Engineer: Which surface does this 90-residue minibinder cover? Its target is a DUF4430 domain-containing protein from Candidatus Magasanikbacteria.

Target: MRIYKLTALLLALPILGLGCSSSQKVTTNVYTVNIQTSEEQTTTRIVSLPEEEITMNDLLDAVGIQTKEITQGEHVIITSFDGVIATKSKAWHLYLNNYPATLTNLAHMPVRASDIIEWKYESN

Starting binder: QKEKRRRRRRAAFTITIKTKKGTIEIYIRPPGDLDPDNPEEDLEELENYVKDAIEHLIKNFPLSDAEIKKIEKAFKELEEIFKELIKKSQ

Here is the predicted structure of the unmutated complex.
């Protein structure tokens, strides 16, 4: 009863043989962003998009994440991620395909649906 | 009477699923150019989008039969909301 207001538990359709008689399925690409604000708090945001490759900024916009950043030389420092402000003791770090990623201009950082994308708010 | 009303609205629906391993939020964006003359096409796109997201979800999270049934119910409710949005865009 709390579902009709745009927040709902997702019901899985039977994956085997959905009975939809679509003339042609539109190809979409599912992007996943894992967000860890603490060792015990993880949120996964999922969005399906028509593009096979987008920028990190495009992806974050698509899943409703706003960032604030400053540029220092060739590096970008995230000062706020989804309203959570970086502090002296904790900062936002990006991991791509299980490796730490160097933060550069997010508007030019390519990402693909096959990428494992994790943003972690963790101790420096 | 403004043609700018035909532009895509940046509307996103969120389905939130709480699992034993964490919280999943699925962002569903209606087609960028809703076509009030072709609502069945808009609904097909929504259905495909949700189906693809569900397949990805099952790949990454083990879901119980009860969680799957709840997801099916939420999807049906979302379809009704989307149908209302198409009618209001006419």
């Amino acid at each position: 009863m709390r579902i009709y207001k745009l927040t709902a538990l997702l019901l899985a359709l039977p994956i085997l043989g959905l009975g939809c008689s679509s003339s042609q399925k539109v190809t979409t690409n599912v992007y996943t962003v894992n967000i860890q604000t603490s060792e015990e708090q993880t949120t996964t945001r999922i969005v399906s998009l028509p593009e096979e490759e987008i920028t990190m900024n495009d992806l974050l916009d698509a899943v409703g994440i706003q960032t604030k950043e400053i540029t220092q030389g060739e590096h970008v420092i995230i000062t706020s991620f989804d309203g959570v402000i970086a502090t002296k003791s904790k900062a936002w770090h990006l991991y791509l395909n299980n490796y730490p990623a160097t933060l550069t201009n997010l508007a030019h950082m390519p990402v693909r649906a096959s990428d494992i994308i994790e943003w972690k708010y963790e101790s420096n | 009477q403004k043609e700018k009303r035909r532009r895509r609205r940046r509307a996103a629906f969120t389905i939130t699923i709480k699992t034993k391993k964490g919280t999943i939020e699925i962002y569903i964006r209606p087609p960028g150019d809703l076509d009030p003359d072709n609502p069945e096409e808009d609904l097909e796109e929504l259905e495909n989008y949700v189906k693809d997201a569900i397949e990805h979800l099952i790949k990454n999270f083990p879901l119980s039969d009860a969680e799957i049934k709840k997801i099916e119910k939420a999807f049906k409710e979302l379809e009704e909301i989307f149908k209302e949005l198409i009618k209001k865009s006419q």

Analyst: It covers an exposed strand edge and its surroundings. Binder T23, E25 and Y27 pair through their backbones with target T42, T44 and I46, while the binder's second helix lies over target T28, V30, T32 and S48. All structures and outcomes here are computed, not measured.

Engineer: Is binding worse or better with R29Y+A53V?

Analyst: Better, by prediction. In the binder's loop, R29 hydrogen-bonds to the backbone of target D61 and A62. Tyrosine keeps the A62 bond and also rests against V47, a nonpolar neighbour that plausibly suits its ring. V53, on the second helix, only grazes target V30, I46 and S48. Neither swap can take sole credit, and both enter the baseline, the best design so far.

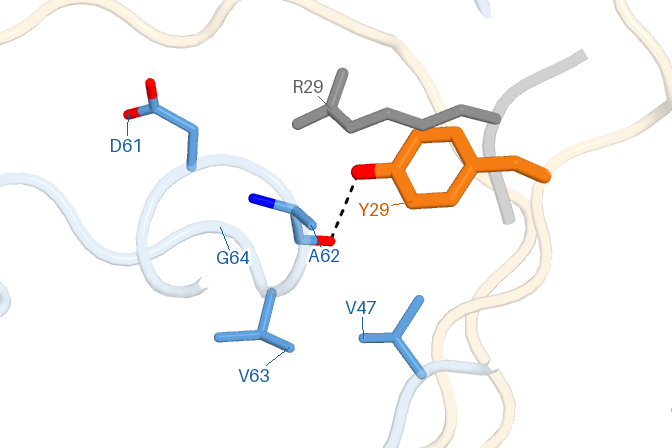
R29Y near target V47, D61, A62 and V63, with the old side chain gray, the new one orange and target residues blue. Each close-up shows one of several predicted models, with close polar atoms joined by dashes; the discussion ignores those that don't recur across predictions.

Engineer: Is N48Q+Y49K+I81E a favourable change?

Analyst: Yes, the prediction is far better. On the second helix, the longer Q48 settles against target V26, which asparagine only brushes. K49 still leans on target S48 but lacks tyrosine's hydrogen bond to its backbone. On the third helix, E81 gives up isoleucine's contact with target Y4. The binder repositions, and its Y27 loses a hydrogen bond to target R45. These contacts hardly explain so large a gain, but all three swaps carry forward.

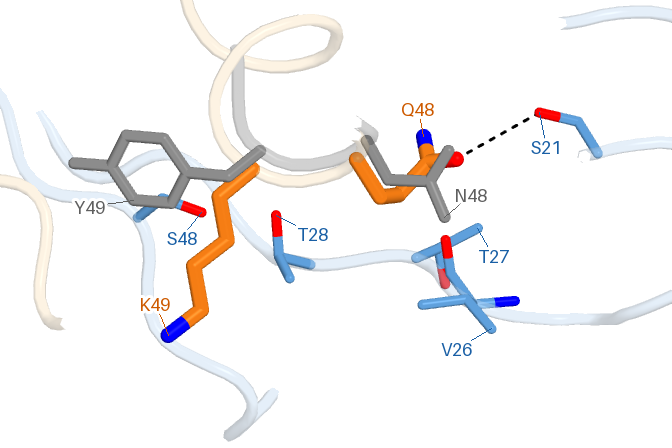
Y49K and N48Q near target V26, T28 and S48, with the old binder laid onto the new pose.

Engineer: I claim E44M+V53F+K76V beats the baseline. Agree or disagree?

Analyst: Disagree; it is predicted to bind far worse. F53 presses against target I46 and V47, while binder K49 comes away from S48. The bulky ring may wedge the helix out of place. The other two positions have no lasting target contact. The baseline stands.

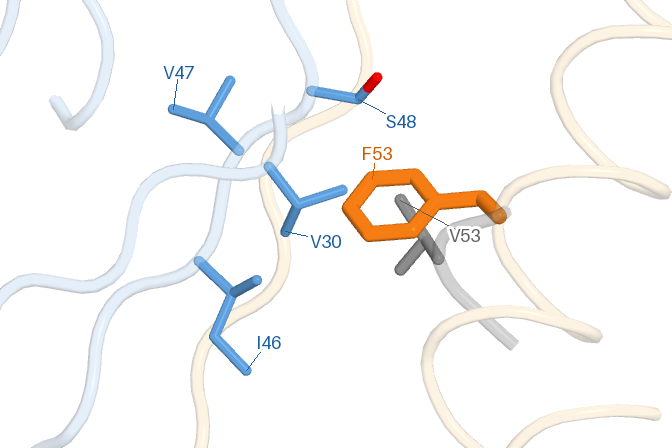
V53F beside target V30, I46, V47 and S48.

Engineer: Does it bind better with K49Y+K73E?

Analyst: No, far worse in the model. Y49 restores the hydrogen bond to the backbone of target S48, and binder Y27 regains its bond to R45. Position 73, on the third helix, stays clear of the target. The contacts don't explain the loss, so added hydrogen bonds are no guarantee. We keep the baseline.

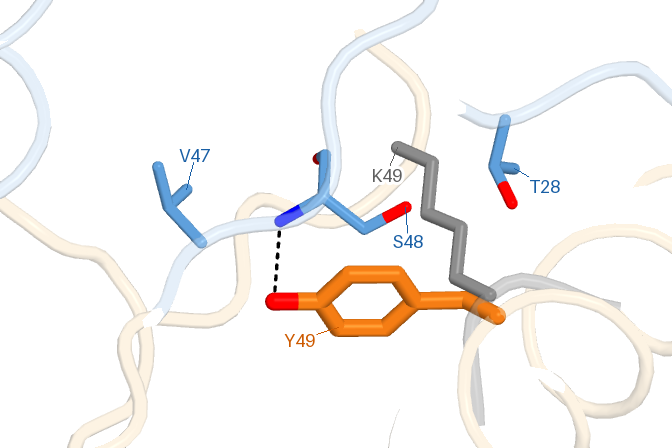
K49Y beside target T28, V47 and S48.

Engineer: Would I24S+Q48V+E72Y hurt the binder's grip?

Analyst: Yes, predicted binding weakens greatly. On the pairing strand, serine loses isoleucine's hydrophobic contact with target I46. V48 only skims target V26, and Y72, on the third helix, drops glutamate's contact with target L10. Binder E25 also loses its packing against T43 and R45. Any of these could matter, and the candidate is dropped.

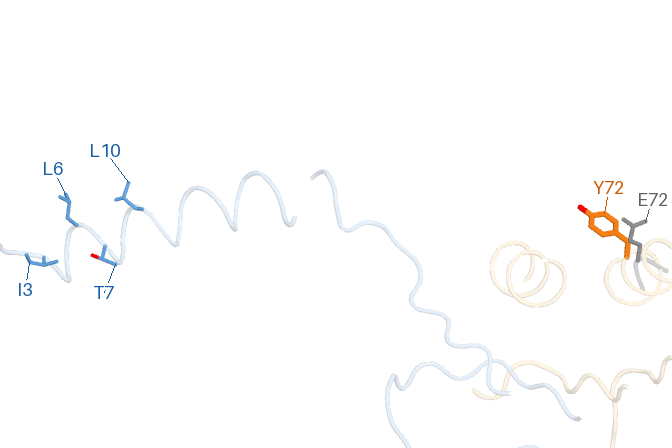
E72Y with target I3, L6, T7 and L10.

Engineer: Characterise the effect of K2M+T23I+Y27M.

Analyst: Unfavourable: modelled binding suffers. Y27 lies across target R45, V47 and V63 and hydrogen-bonds to the V63 backbone. Methionine keeps only the strand pairing and V63 packing, so losing the broad ring and its hydroxyl is the likeliest cause. I23 pairs as threonine does, and position 2 is off the interface. None is kept.

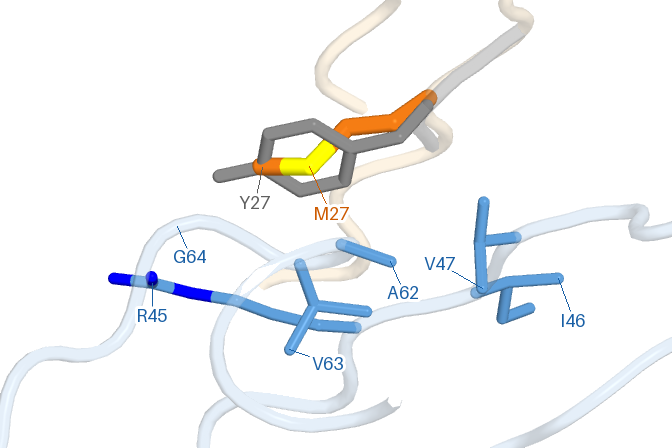
Y27M among target R45, I46, V47, A62 and V63.

Engineer: Is binding worse or better with T23I+D52A+L78V?

Analyst: The prediction is better. I23 keeps its backbone bonds and now nestles against target T43. A52 gives up aspartate's hydrogen bond to target T28, sitting lightly by T28 and V30. Removing a charge beside a valine may help, though that is inference. Position 78, on the third helix, has no persistent target contact. This becomes the baseline.

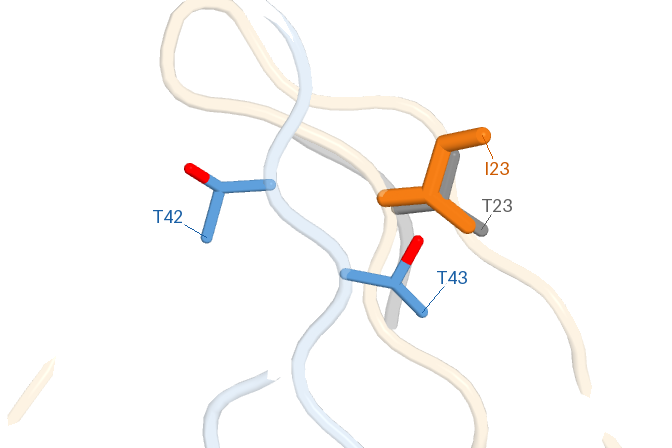
T23I beside target T42 and T43.

Engineer: Would you call P39S+V53A+H56Y favourable?

Analyst: No, it is predicted to be unfavourable. On the second helix, Y56 keeps histidine's contacts with target V30 and T32 and reaches I46 too. However, A53 no longer brushes I46, and binder I24 and F61 both lose it. Tyrosine may displace them, or alanine may leave a gap. Position 39 is off the interface. The baseline holds.

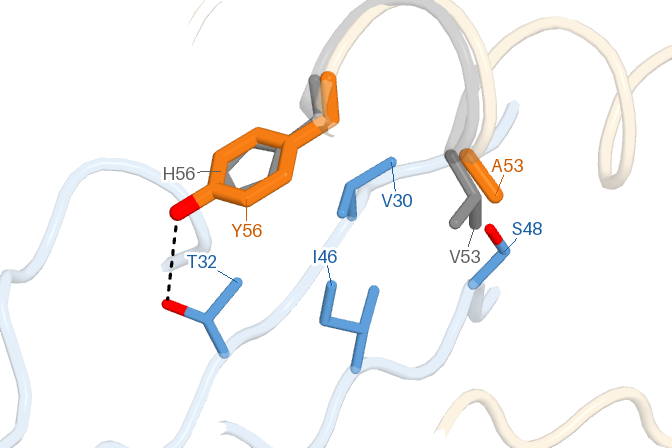
H56Y and V53A near target V30, T32, I46 and S48.

Engineer: Suppose I say D33L+L57A is the better binder. Do you agree?

Analyst: No, it is expected to bind worse. L57, on the second helix, helps cover target I46, and alanine is too short to reach. Loop position 33 has no stable target contact either way, so the lost hydrophobic packing is the probable cause. Both swaps are set aside.

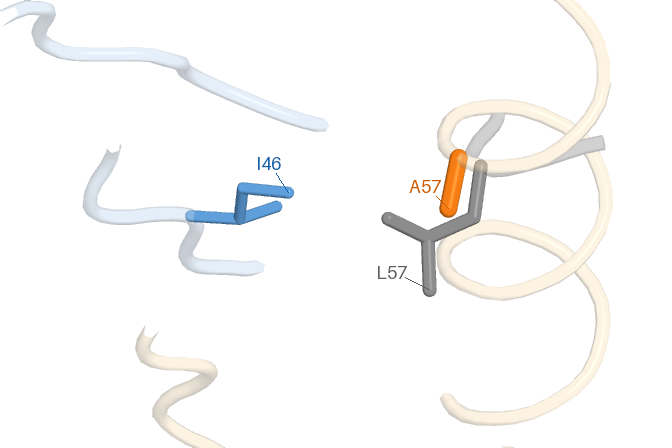
L57A beside target I46.

Engineer: Does I26R+Q48F+H56R improve binding?

Analyst: No, the prediction is far worse, and the binder has no reliable placement, so the new contacts are unknown. In the baseline, I26 lies near target I46, Q48 near V26, and H56 against V30 and T32. Long, charged arginines may suit those largely nonpolar surroundings poorly, but the phenylalanine could also be responsible. Nothing carries forward.

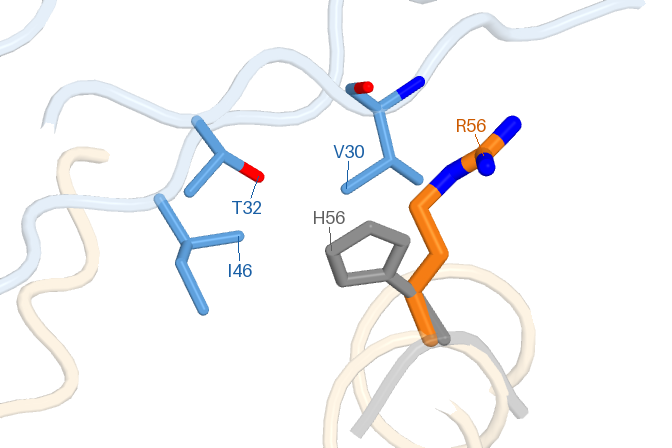
H56R near target V30, T32 and I46, with the variant laid onto the earlier design's pose.

Engineer: Would E47A+V50Y+H56A weaken the grip?

Analyst: No, predicted binding holds about steady. A56 still touches target V30 but loses the hydrogen bond to T32, which therefore looks dispensable. Binder I24 and F61 leave target I46 while I26 moves onto it, perhaps compensating. Positions 47 and 50 don't engage the target. The baseline stays.

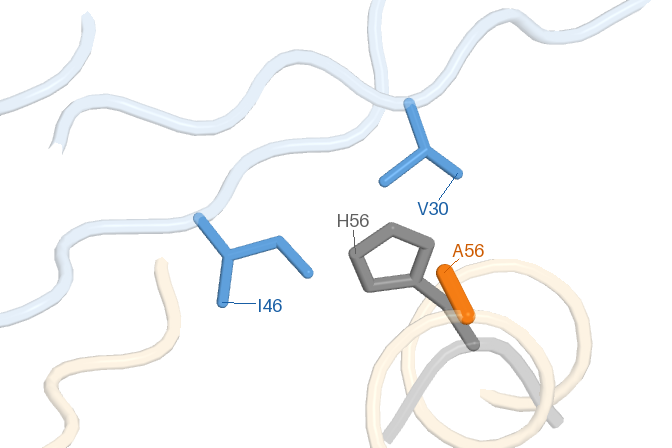
H56A near target V30 and I46, with the old binder laid onto the new pose.

Engineer: How would you characterise I23E+E25S+V53T?

Analyst: Neutral: computed binding is about the same. E23 loses the backbone bond to target T42 and the T43 contact. S25 loses packing and the salt bridge to target R45, but still pairs with T44 and I46. T53, shaped like valine, grazes the same residues. A new salt bridge from binder R7 to target E51 may offset the losses. The baseline is unchanged.

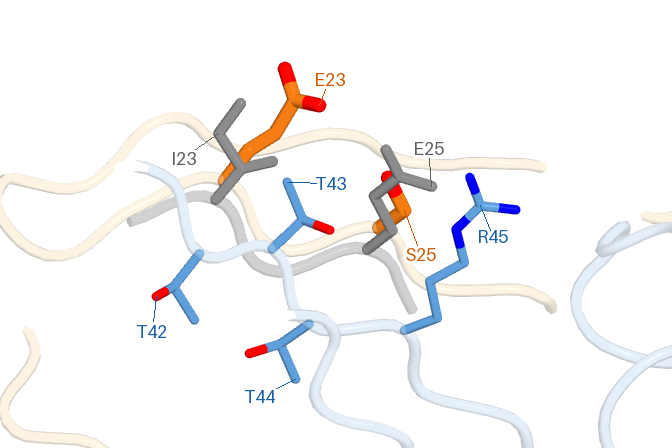
E25S and I23E along target T42, T43, T44 and R45.

Engineer: Is I26L+K49Y worse or better?

Analyst: Worse, in the prediction. L26 sits more firmly on target I46, but binder L57 loses its hold there, and Y49 only brushes target T28 and S48. Both candidates that restore Y49 fall behind, which suggests lysine suits this spot better, although neither isolates the swap. We stay with the baseline.

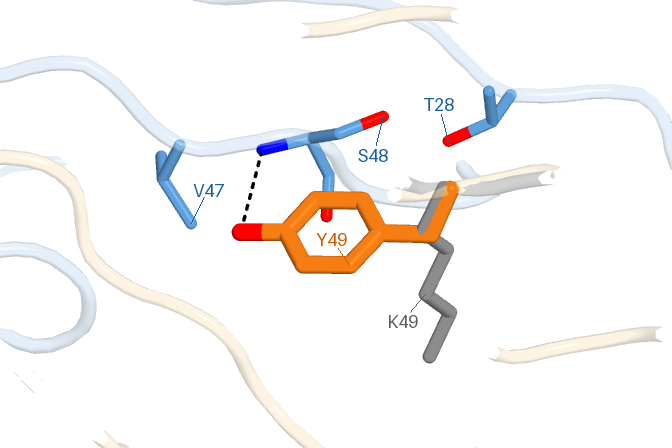
K49Y with target T28, V47 and S48.

Engineer: Is I23V+E41D+I58M favourable?

Analyst: It is predicted to be neutral. V23 loses the side-chain contact with target T43 but keeps the strand pairing, apparently the more important job. On the second helix, D41 loses a faint touch on target Q24, and position 58 stays off the target. None is adopted.

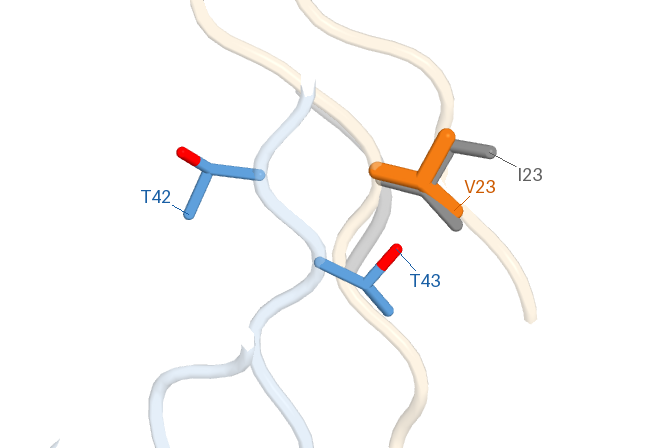
I23V beside target T42 and T43.

Engineer: My claim is that E3R+D65E outperforms the baseline. Agreed?

Analyst: No, the two are about equal in the model. These positions, on the first and third helices, make no sustained target contact, so even the charge reversal has no evident partner. The baseline remains.

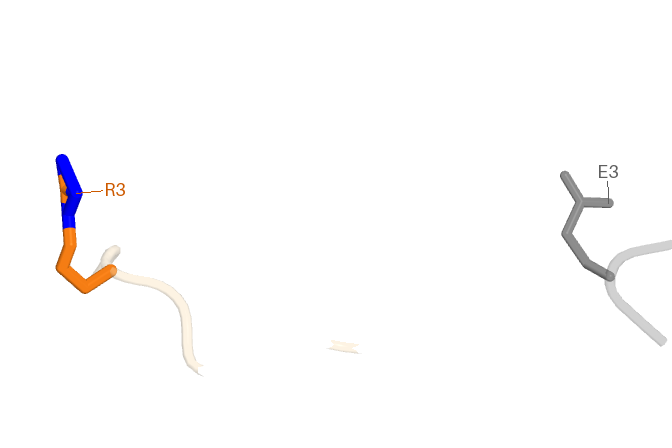
E3R, with the old binder laid onto the new pose and no target residue close enough to draw.

Engineer: Does it bind better with I23T+E84K?

Analyst: No, the prediction is about the same. T23 gives up packing against target T43 while keeping the backbone bonds, and position 84 is off the interface. This hints that the earlier gain owes more to D52A or L78V than to T23I. The baseline is retained.

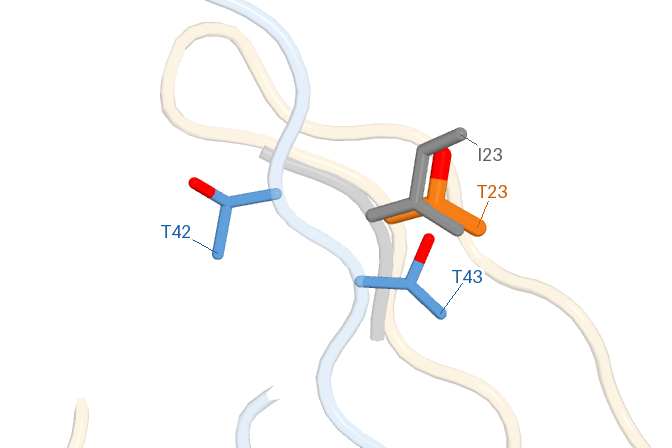
I23T beside target T42 and T43.

Engineer: Which design comes out best overall?

Analyst: The one carrying T23I+R29Y+N48Q+Y49K+D52A+A53V+L78V+I81E. It is predicted to bind far better than the start, with a confidently modelled interface.

Final binder: QKEKRRRRRRAAFTITIKTKKGIIEIYIYPPGDLDPDNPEEDLEELEQKVKAVIEHLIKNFPLSDAEIKKIEKAFKEVEEEFKELIKKSQ

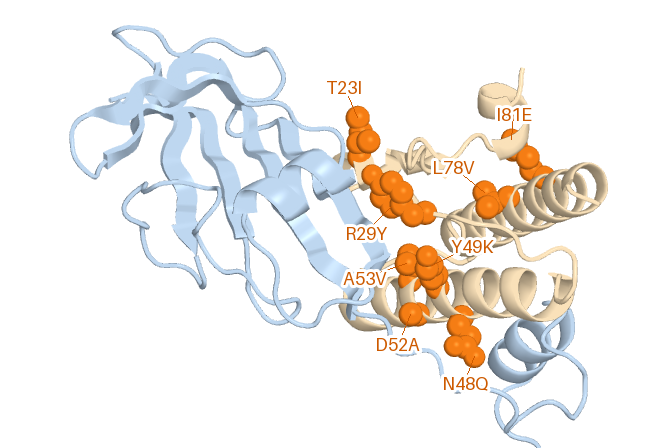
The final complex, target pale blue and binder pale orange, with side chains that differ from the start as orange spheres.

Engineer: What does this target want from a binder?

Analyst: The predictions favour a strand that pairs through binder positions 23, 25 and 27 with the target's T42 to I46 edge. Side chains at 23 and 25 can vary, while tyrosines at 27 and 29 suit the patch around target V47, A62 and V63. Target I46 is best kept covered by hydrophobic side chains, such as binder I24, L57 and F61.

Along the second helix, they favour glutamine at 48, lysine at 49, alanine at 52, valine or threonine at 53, and histidine or alanine at 56. They count against aromatics at 49 and 53, tyrosine or arginine at 56, arginine at 26, and trimming binder I24, Y27 or L57. Every swap comes with others, so these preferences remain inferences.